Designing a nanobody against UPF0212 protein Mbur_0968

The target, Mbur_0968 from Methanococcoides burtonii: MTNYHVTLEAAWLVRDVETADDAIGVAISEAGKRLNPKKLDFVEVDVGTTYCPACSEPFGSVFIAANTALVGLVLEMKVFDAESDEHASRIAKSVIGKALTDVPLNVVDVEEFD

The starting nanobody (VHH): EVQLVESGGGVVQPGGSLRLSCAASGFLFSAYAMSWVRQAPGKGPEWVSRISGRKGNTYYADSVKGRFTISRDNSKNTLYLQMNSLRPEDTALYYCARWFTRSRWEPSSSQGTLVTVSS

Here is the predicted structure of the unmutated complex.
Amino acid sequence: MTNYHVTLEAAWLVRDVETADDAIGVAISEAGKRLNPKKLDFVEVDVGTTYCPACSEPFGSVFIAANTALVGLVLEMKVFDAESDEHASRIAKSVIGKALTDVPLNVVDVEEFD
Amino acid sequence: EVQLVESGGGVVQPGGSLRLSCAASGFLFSAYAMSWVRQAPGKGPEWVSRISGRKGNTYYADSVKGRFTISRDNSKNTLYLQMNSLRPEDTALYYCARWFTRSRWEPSSSQGTLVTVSS
């Protein structure tokens, strides 16, 4: 049994914004508001990257078109006493996914810690 | 334009202390996790420490744990690294970066700040 830091990327849609900084602020605030009532305030939320939909190459943190933005967020949590990195990934994705329904999530990093 | 400017490096004896600063501009600093990375002569880059953007949670490489302290002042758009109990193996070029994952941080656009620990 080992402890893990699990990092997920989330693709966050924000409407009615004109600038990247506004989109980022809204995305982080909305994510926090959805995590806090579920007692998931231990989940860390920071800006991540988005990927080009056509080529899957990194695009930057925000893509804006027609007052709609797609913001990449990084979500990280600790998982204690997991059987494996795969087990830790499933736990983290389940815990965060229940709070962030309809938000695309991908596990992008799993690291042991003591 | 994103800019990161490091300062505070210098020459110090083993057991000494230094405080590094990283002045940030051109982006919403408080929204990003930040890291310090170092590169010793003849070696690849080594992640040293990171700090989350809003909560300020800190993380350290095992080689510096207990000796280095990362901090940030979001009102001044500045990242810090307090380095205590310095050892010769801490000699490196230090730079700050926006952190995204353990394997991905933004390439430095600055020259960094040199720390030399020698007798």

The site lies mostly on the target's strands. It combines acidic residues (Glu9, Glu44, Asp46, Glu76, Asp109) with a hydrophobic patch formed by Val47 and the helix residues Ile24 and Ile28.

At the start, binder Leu28, Tyr32 and Phe100 lie against that patch, and binder Ala31 forms a backbone-to-backbone hydrogen bond with target Val47. Binder Arg50, Arg102 and Arg104 make salt bridges to the target's acids.

All structures and outcomes here are computed, and none has been measured in a laboratory. Numbering is sequential along each chain and follows no antibody scheme. Every mutation is in the binder, and each mutant is built on and compared with the best design so far, called the working design.

1. Problem: What does p.Leu28Lys/p.Trp99Glu/p.Arg104Ser do? Solution: The mutant ranks about level, so the working design stays. In a different pose, binder residue 28 trades packing against target Ile24 for salt bridges to Asp46 and Glu76. Binder Glu99 and Ser104 find no stable partners, and the former arginine's links to target Glu9, Thr49 and Tyr51 disappear. The gains may offset the losses.

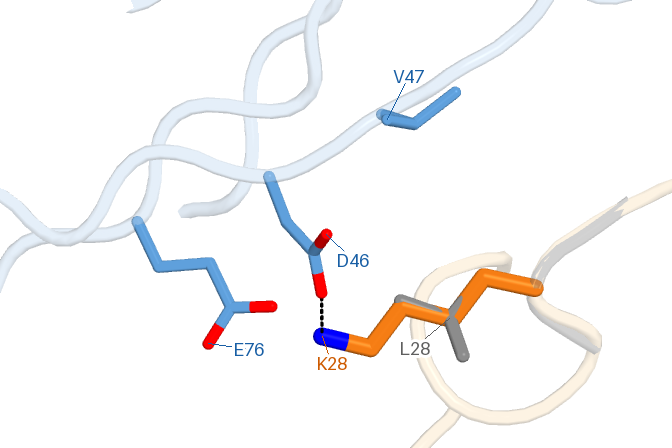
p.Leu28Lys near target Asp46, Val47 and Glu76, with the old binder laid onto the new pose; the old side chain is gray, the new one orange and target residues blue. Here and below, any dashes link polar atoms that lie close in one sampled model; some don't hold up in repeat predictions, and the text doesn't count them.

2. Problem: How does p.Ala33Gly/p.Phe100Leu fare? Solution: Its rank is essentially unchanged, and it is not kept. Binder Gly33 only grazes target Asp46, and binder Leu100 just reaches target Thr49, whereas the ring covers Val47, Gly48 and Thr49. The pose shifts, and hydrogen bonding to target Glu44 passes from binder Asn57 and Tyr59 to Ser52 and the Arg54 backbone, perhaps compensating for the thinner packing.

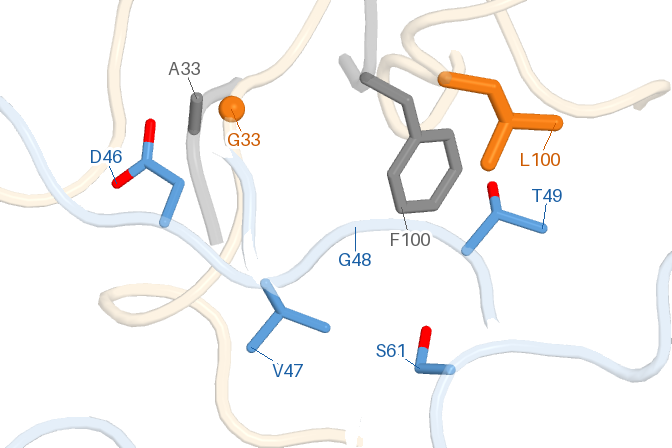
p.Ala33Gly/p.Phe100Leu with target Asp46, Val47, Gly48 and Thr49.

3. Problem: What follows from p.Arg54Ile/p.Asn57Arg? Solution: This mutant ranks higher and becomes the working design. Binder Ile54 keeps the contact with target Ile28 and adds a backbone hydrogen bond to Asp46. Binder Arg57 meets target Glu44 with a salt bridge in place of a hydrogen bond. A hydrophobic residue beside isoleucine and a positive charge beside glutamate both make sense, but neither is tested alone here.

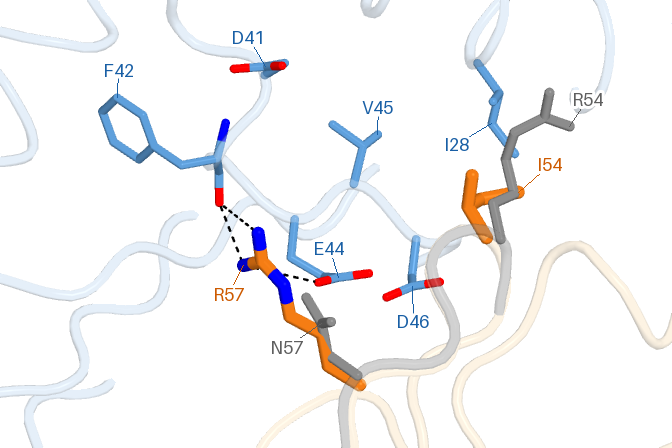
p.Arg54Ile/p.Asn57Arg beside target Ile28, Glu44 and Asp46.

4. Problem: Where does p.Pro107Lys place the design? Solution: It ranks higher, and the mutation is carried forward. Neither proline nor lysine at binder position 107 touches the target consistently, so the contacts do not explain the gain. Added positive charge facing an acidic target, or a freer backbone, might contribute.

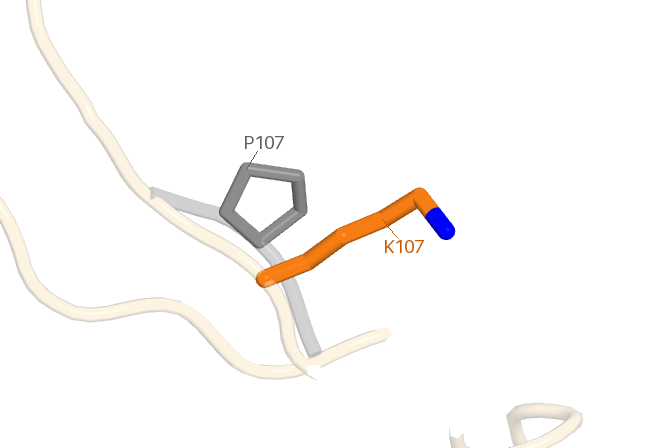
p.Pro107Lys, with no target residue near enough to draw.

5. Problem: What happens with p.Lys55Phe/p.Tyr59Asn? Solution: The pair ranks far lower and is dropped. Binder Phe55 still rests on target Glu44 but lacks lysine's hydrogen bond to the Asp41 backbone, while binder Asn59 leaves target His5. Despite new contacts elsewhere, binder Ile54 loses target Ile28 and Asp46, and binder Arg57 loses its salt bridge. Either mutation could be responsible.

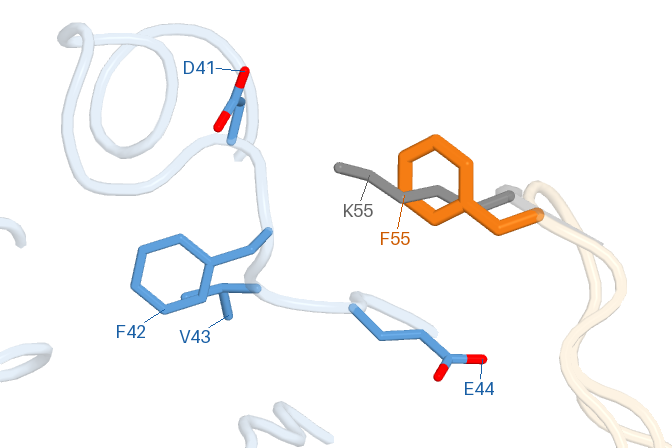
p.Lys55Phe with target Asp41, Phe42, Val43 and Glu44.

6. Problem: How does p.Arg50Leu/p.Ser52Gln/p.Lys55Trp compare? Solution: It ranks far lower, leaving the working design in place. The mutant cannot be positioned reliably on the target, so its contacts are unknown. The replaced binder residues supply a salt bridge to target Glu76 and hydrogen bonds to Glu44 and the Asp41 backbone. Disturbing them together plausibly removes too much polar anchoring.

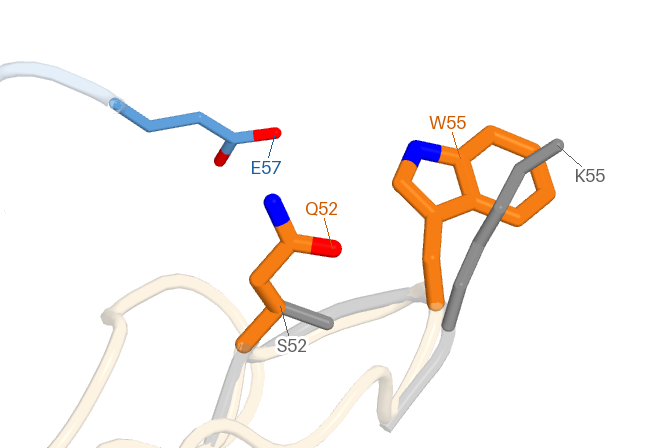
p.Ser52Gln/p.Lys55Trp with target Glu57, the old binder overlaid on the new pose.

7. Problem: What is the effect of p.Lys55Gly/p.Thr101Gly? Solution: The mutant ranks much lower and is set aside. Binder Gly55 loses target Asp41 and Glu44, while binder position 101 remains marginal. As the pose shifts, binder Tyr32 parts from target Ile24 and Ser61, although binder Tyr59 and Trp99 gain contacts. The missing lysine is a likely cause, but two glycines may also loosen the loops.

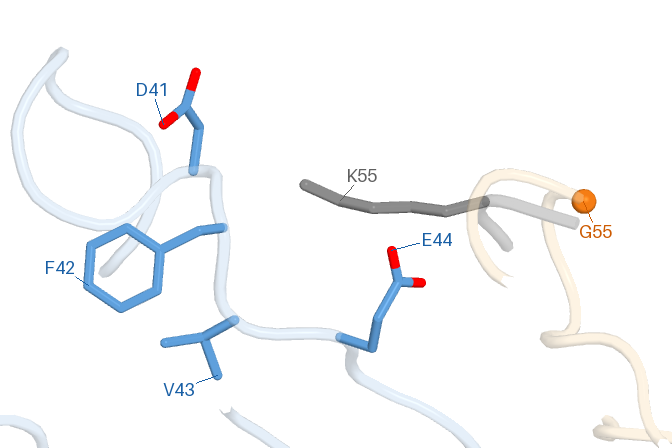
p.Lys55Gly beside the target stretch from Asp41 to Glu44.

8. Problem: What comes of p.Leu28Glu/p.Ser52Lys? Solution: It ranks far lower, and neither mutation is retained. No dependable pose emerges. In the working design, binder Leu28 lies against target Ile24, and binder Ser52 hydrogen-bonds to target Glu44. Glutamate may suit the hydrophobic patch poorly, and lysine may be too long for position 52 despite its complementary charge.

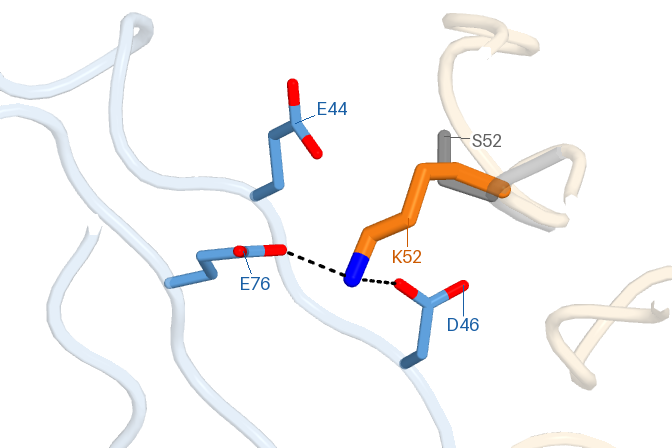
p.Ser52Lys with target Glu44, Asp46 and Glu76.

9. Problem: How does the design respond to p.Ala33Lys? Solution: It ranks lower, so alanine stays. Binder Lys33 turns a faint contact with target Asp46 into packing and adds a salt bridge to Glu76. However, binder Tyr32 loses packing against target Ile24 and Ser61, and binder Ser52 loses its bond to target Glu44. The long side chain seems to cost its neighbours more than it contributes.

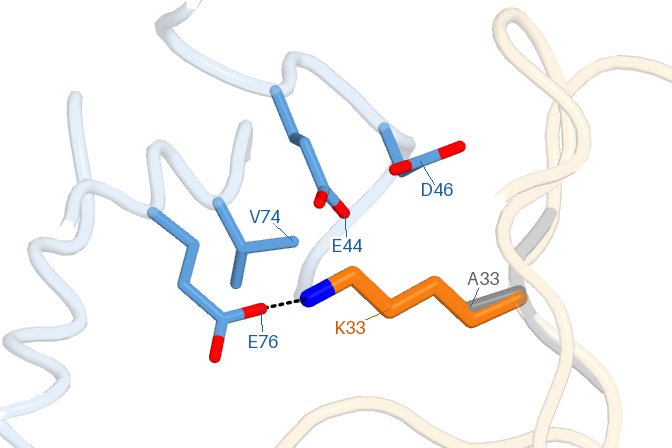
p.Ala33Lys among target Glu44, Asp46, Val74 and Glu76.

10. Problem: Where does p.Ala31Phe/p.Phe100Lys/p.Arg104His rank? Solution: Far lower, and it is discarded. Binder Phe31 keeps the backbone bond and covers target Ile24, Ile28 and Val47. Yet binder Lys100 retains only target Thr49 of the ring's partners, and binder His104 lacks arginine's links to target Glu9 and Thr49. These losses may outweigh the added packing, though the individual effects cannot be separated.

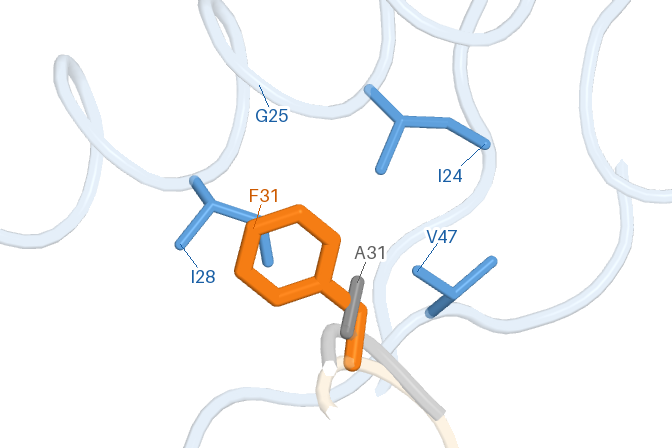
p.Ala31Phe with target Ile24, Gly25, Ile28 and Val47.

11. Problem: What does p.Ser52Asn do? Solution: It ranks slightly higher and joins the working design. Binder Asn52 preserves the hydrogen bond to target Glu44 and also rests against Asp46. A compact amide appears to fill this polar spot a little better. Meanwhile, binder Arg57 loses a bond to the backbone of target Phe42 and approaches the similarly charged target Lys78, which may limit the gain.

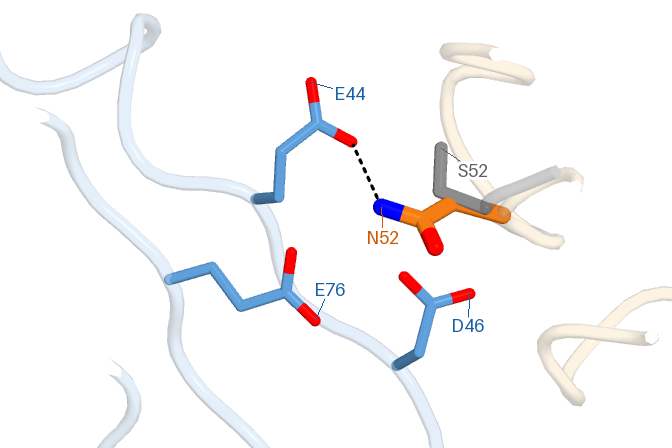
p.Ser52Asn beside target Glu44, Asp46 and Glu76.

12. Problem: What happens with p.Tyr32Phe/p.Thr101Ser/p.Arg102Pro? Solution: The mutant ranks higher, and all three mutations are kept. Binder Phe32 holds target Ile24 and Val47 without tyrosine's hydrogen bond to Ser61, and binder Ser101 stays peripheral. Binder Pro102 gives up salt bridges to target Asp109 and Glu111 and sits against Thr7 and Asp109. Binder Trp99 now settles on target Val74 and Glu76, while binder Arg104 exchanges target Glu9 for the Gly60 backbone. A better fit may outweigh the lost charge pairs.

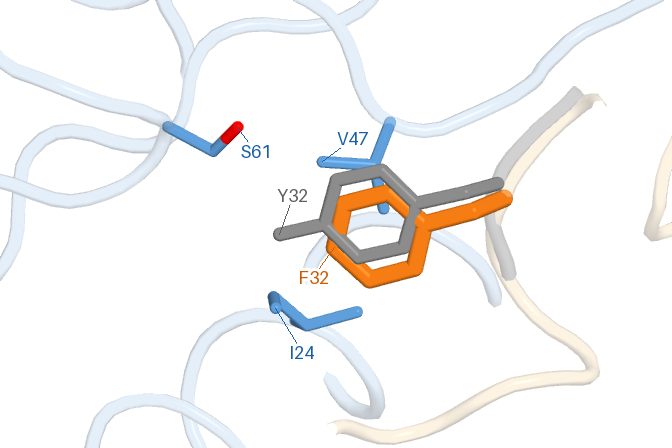
p.Tyr32Phe with target Ile24, Val47 and Ser61.

13. Problem: How does p.Leu28Lys/p.Asn52Tyr/p.Lys55Tyr fare? Solution: It ranks far lower and is not adopted. Its placement is too uncertain to assign contacts. The mutations put a charge where binder Leu28 meets target Ile24, and bulky rings where binder Asn52 and Lys55 hydrogen-bond to target Glu44, Glu76 and the backbone of Asp41 and Val43. Any of these could disrupt the fit.

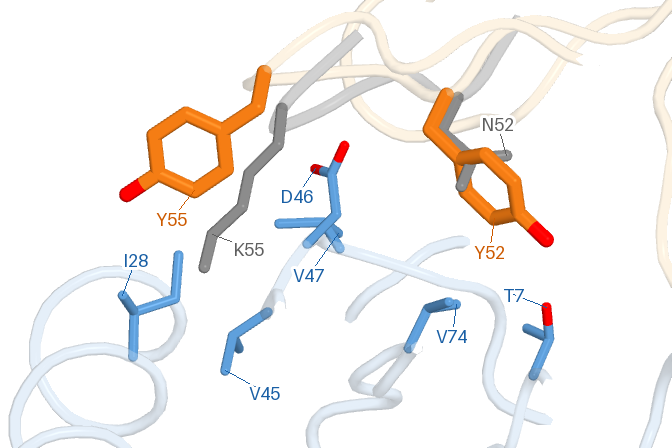
p.Asn52Tyr/p.Lys55Tyr with target Thr7, Ile28, Asp46 and Val74, the old binder overlaid on the new pose.

14. Problem: What follows from p.Tyr59Thr? Solution: The mutant ranks lower, so tyrosine remains. Binder Tyr59 only brushes target His5, Glu44 and Glu76, and threonine makes no lasting contact. Binder Asn52 switches a hydrogen bond from target Glu44 to Asp46, and binder Ile54 loses its backbone bond. The ring may help organize its neighbours.

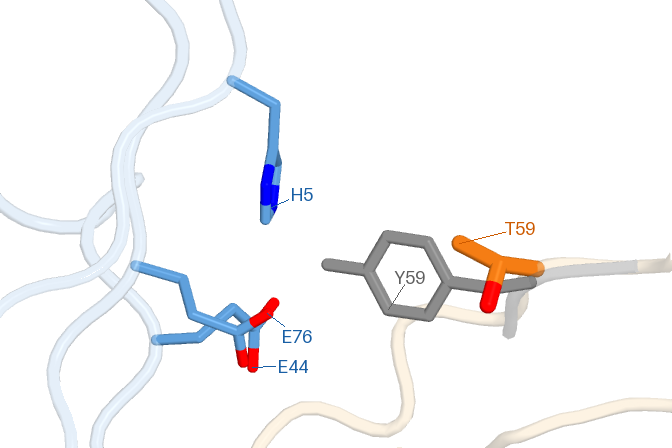
p.Tyr59Thr near target His5, Glu44 and Glu76.

15. Problem: What is the effect of p.Phe32Tyr/p.Pro102Arg? Solution: This double reversion ranks lower and is dropped. Binder Tyr32 adds packing against target Ser61, and binder Arg102 regains its salt bridges to target Asp109 and Glu111. However, binder Trp99 loses target Val74, and binder Lys55 loses its bond to target Val43. Since binder Ser101 is unchanged, the result supports Phe32 and Pro102 as a pair without saying which matters more.

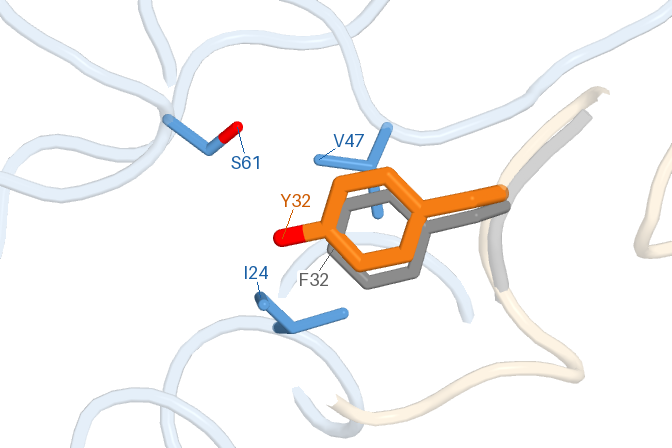
p.Phe32Tyr beside target Ile24, Val47 and Ser61.

16. Problem: How does p.Phe100Leu compare on its own? Solution: It ranks lower, and phenylalanine is retained. Both side chains lie against target Gly48, but binder Arg104 loses its hydrogen bonds to target Thr49 and Gly60 and now touches Pro58. The ring may help position this loop. The same mutation accompanies a tie in mutant 2, where the surrounding sequence and the pose differ.

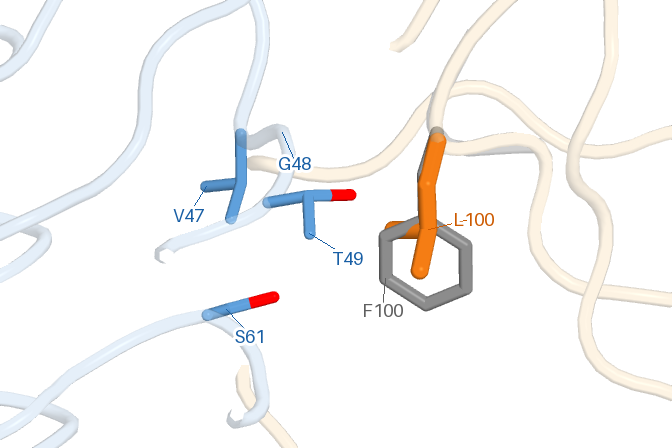
p.Phe100Leu with target Val47, Gly48, Thr49 and Ser61.

17. Problem: Where does p.Ile54Leu place the design? Solution: It ranks lower, so the working design stands. Binder Ile54 packs against target Ile28 and bonds through its backbone to Asp46, whereas leucine only skims both. Binder Arg104 also loses target Gly60. Because the two side chains are isomers, the difference probably comes from where they branch.

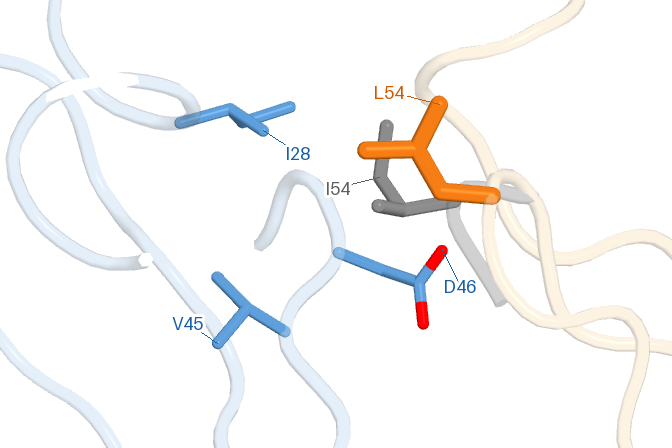
p.Ile54Leu beside target Ile28, Val45 and Asp46.

The best design overall carries p.Tyr32Phe/p.Ser52Asn/p.Arg54Ile/p.Asn57Arg/p.Thr101Ser/p.Arg102Pro/p.Pro107Lys. It ranks far higher than the start, and its interface is predicted with confidence.

Its sequence: EVQLVESGGGVVQPGGSLRLSCAASGFLFSAFAMSWVRQAPGKGPEWVSRINGIKGRTYYADSVKGRFTISRDNSKNTLYLQMNSLRPEDTALYYCARWFSPSRWEKSSSQGTLVTVSS

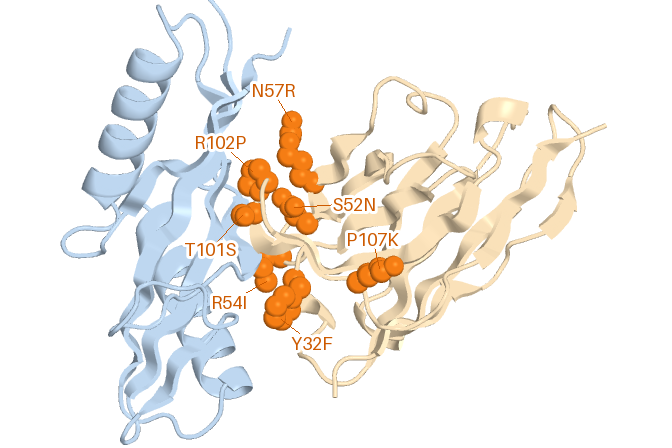
The whole final complex, with the target pale blue, the binder pale orange and side chains that differ from the start as orange spheres.

What does this target want from a binder? Over target Ile24, Ile28 and Val47, the predictions favor hydrophobic binder residues: Leu28, Phe32 and Ile54, with isoleucine preferred to leucine at 54. Backbone hydrogen bonds from binder Ala31, Gly53 and Ile54 hold the target strand at Asp46 and Val47.

Around target Glu44, Asp46 and Glu76, they favor well-placed hydrogen-bond donors and positive charges: binder Arg50, a compact Asn52, Arg57, and Lys55 reaching to the target backbone, with Tyr59 alongside. Binder Trp99, Phe100 and Pro102 supply rings against target Val74, Gly48 and Thr7 respectively, and binder Arg104 bonds to target Thr49 and Gly60. Binder Lys107 is favored without any stable contact.

The predictions disfavor lysine at binder position 33, threonine at 59 and, in the final setting, leucine at 100. Every mutant that replaces binder Lys55 or puts something larger than asparagine at 52 ranks far lower, though always with other mutations present. Even on this acidic surface, they argue against adding a salt bridge at the expense of neighbouring packing and hydrogen bonds.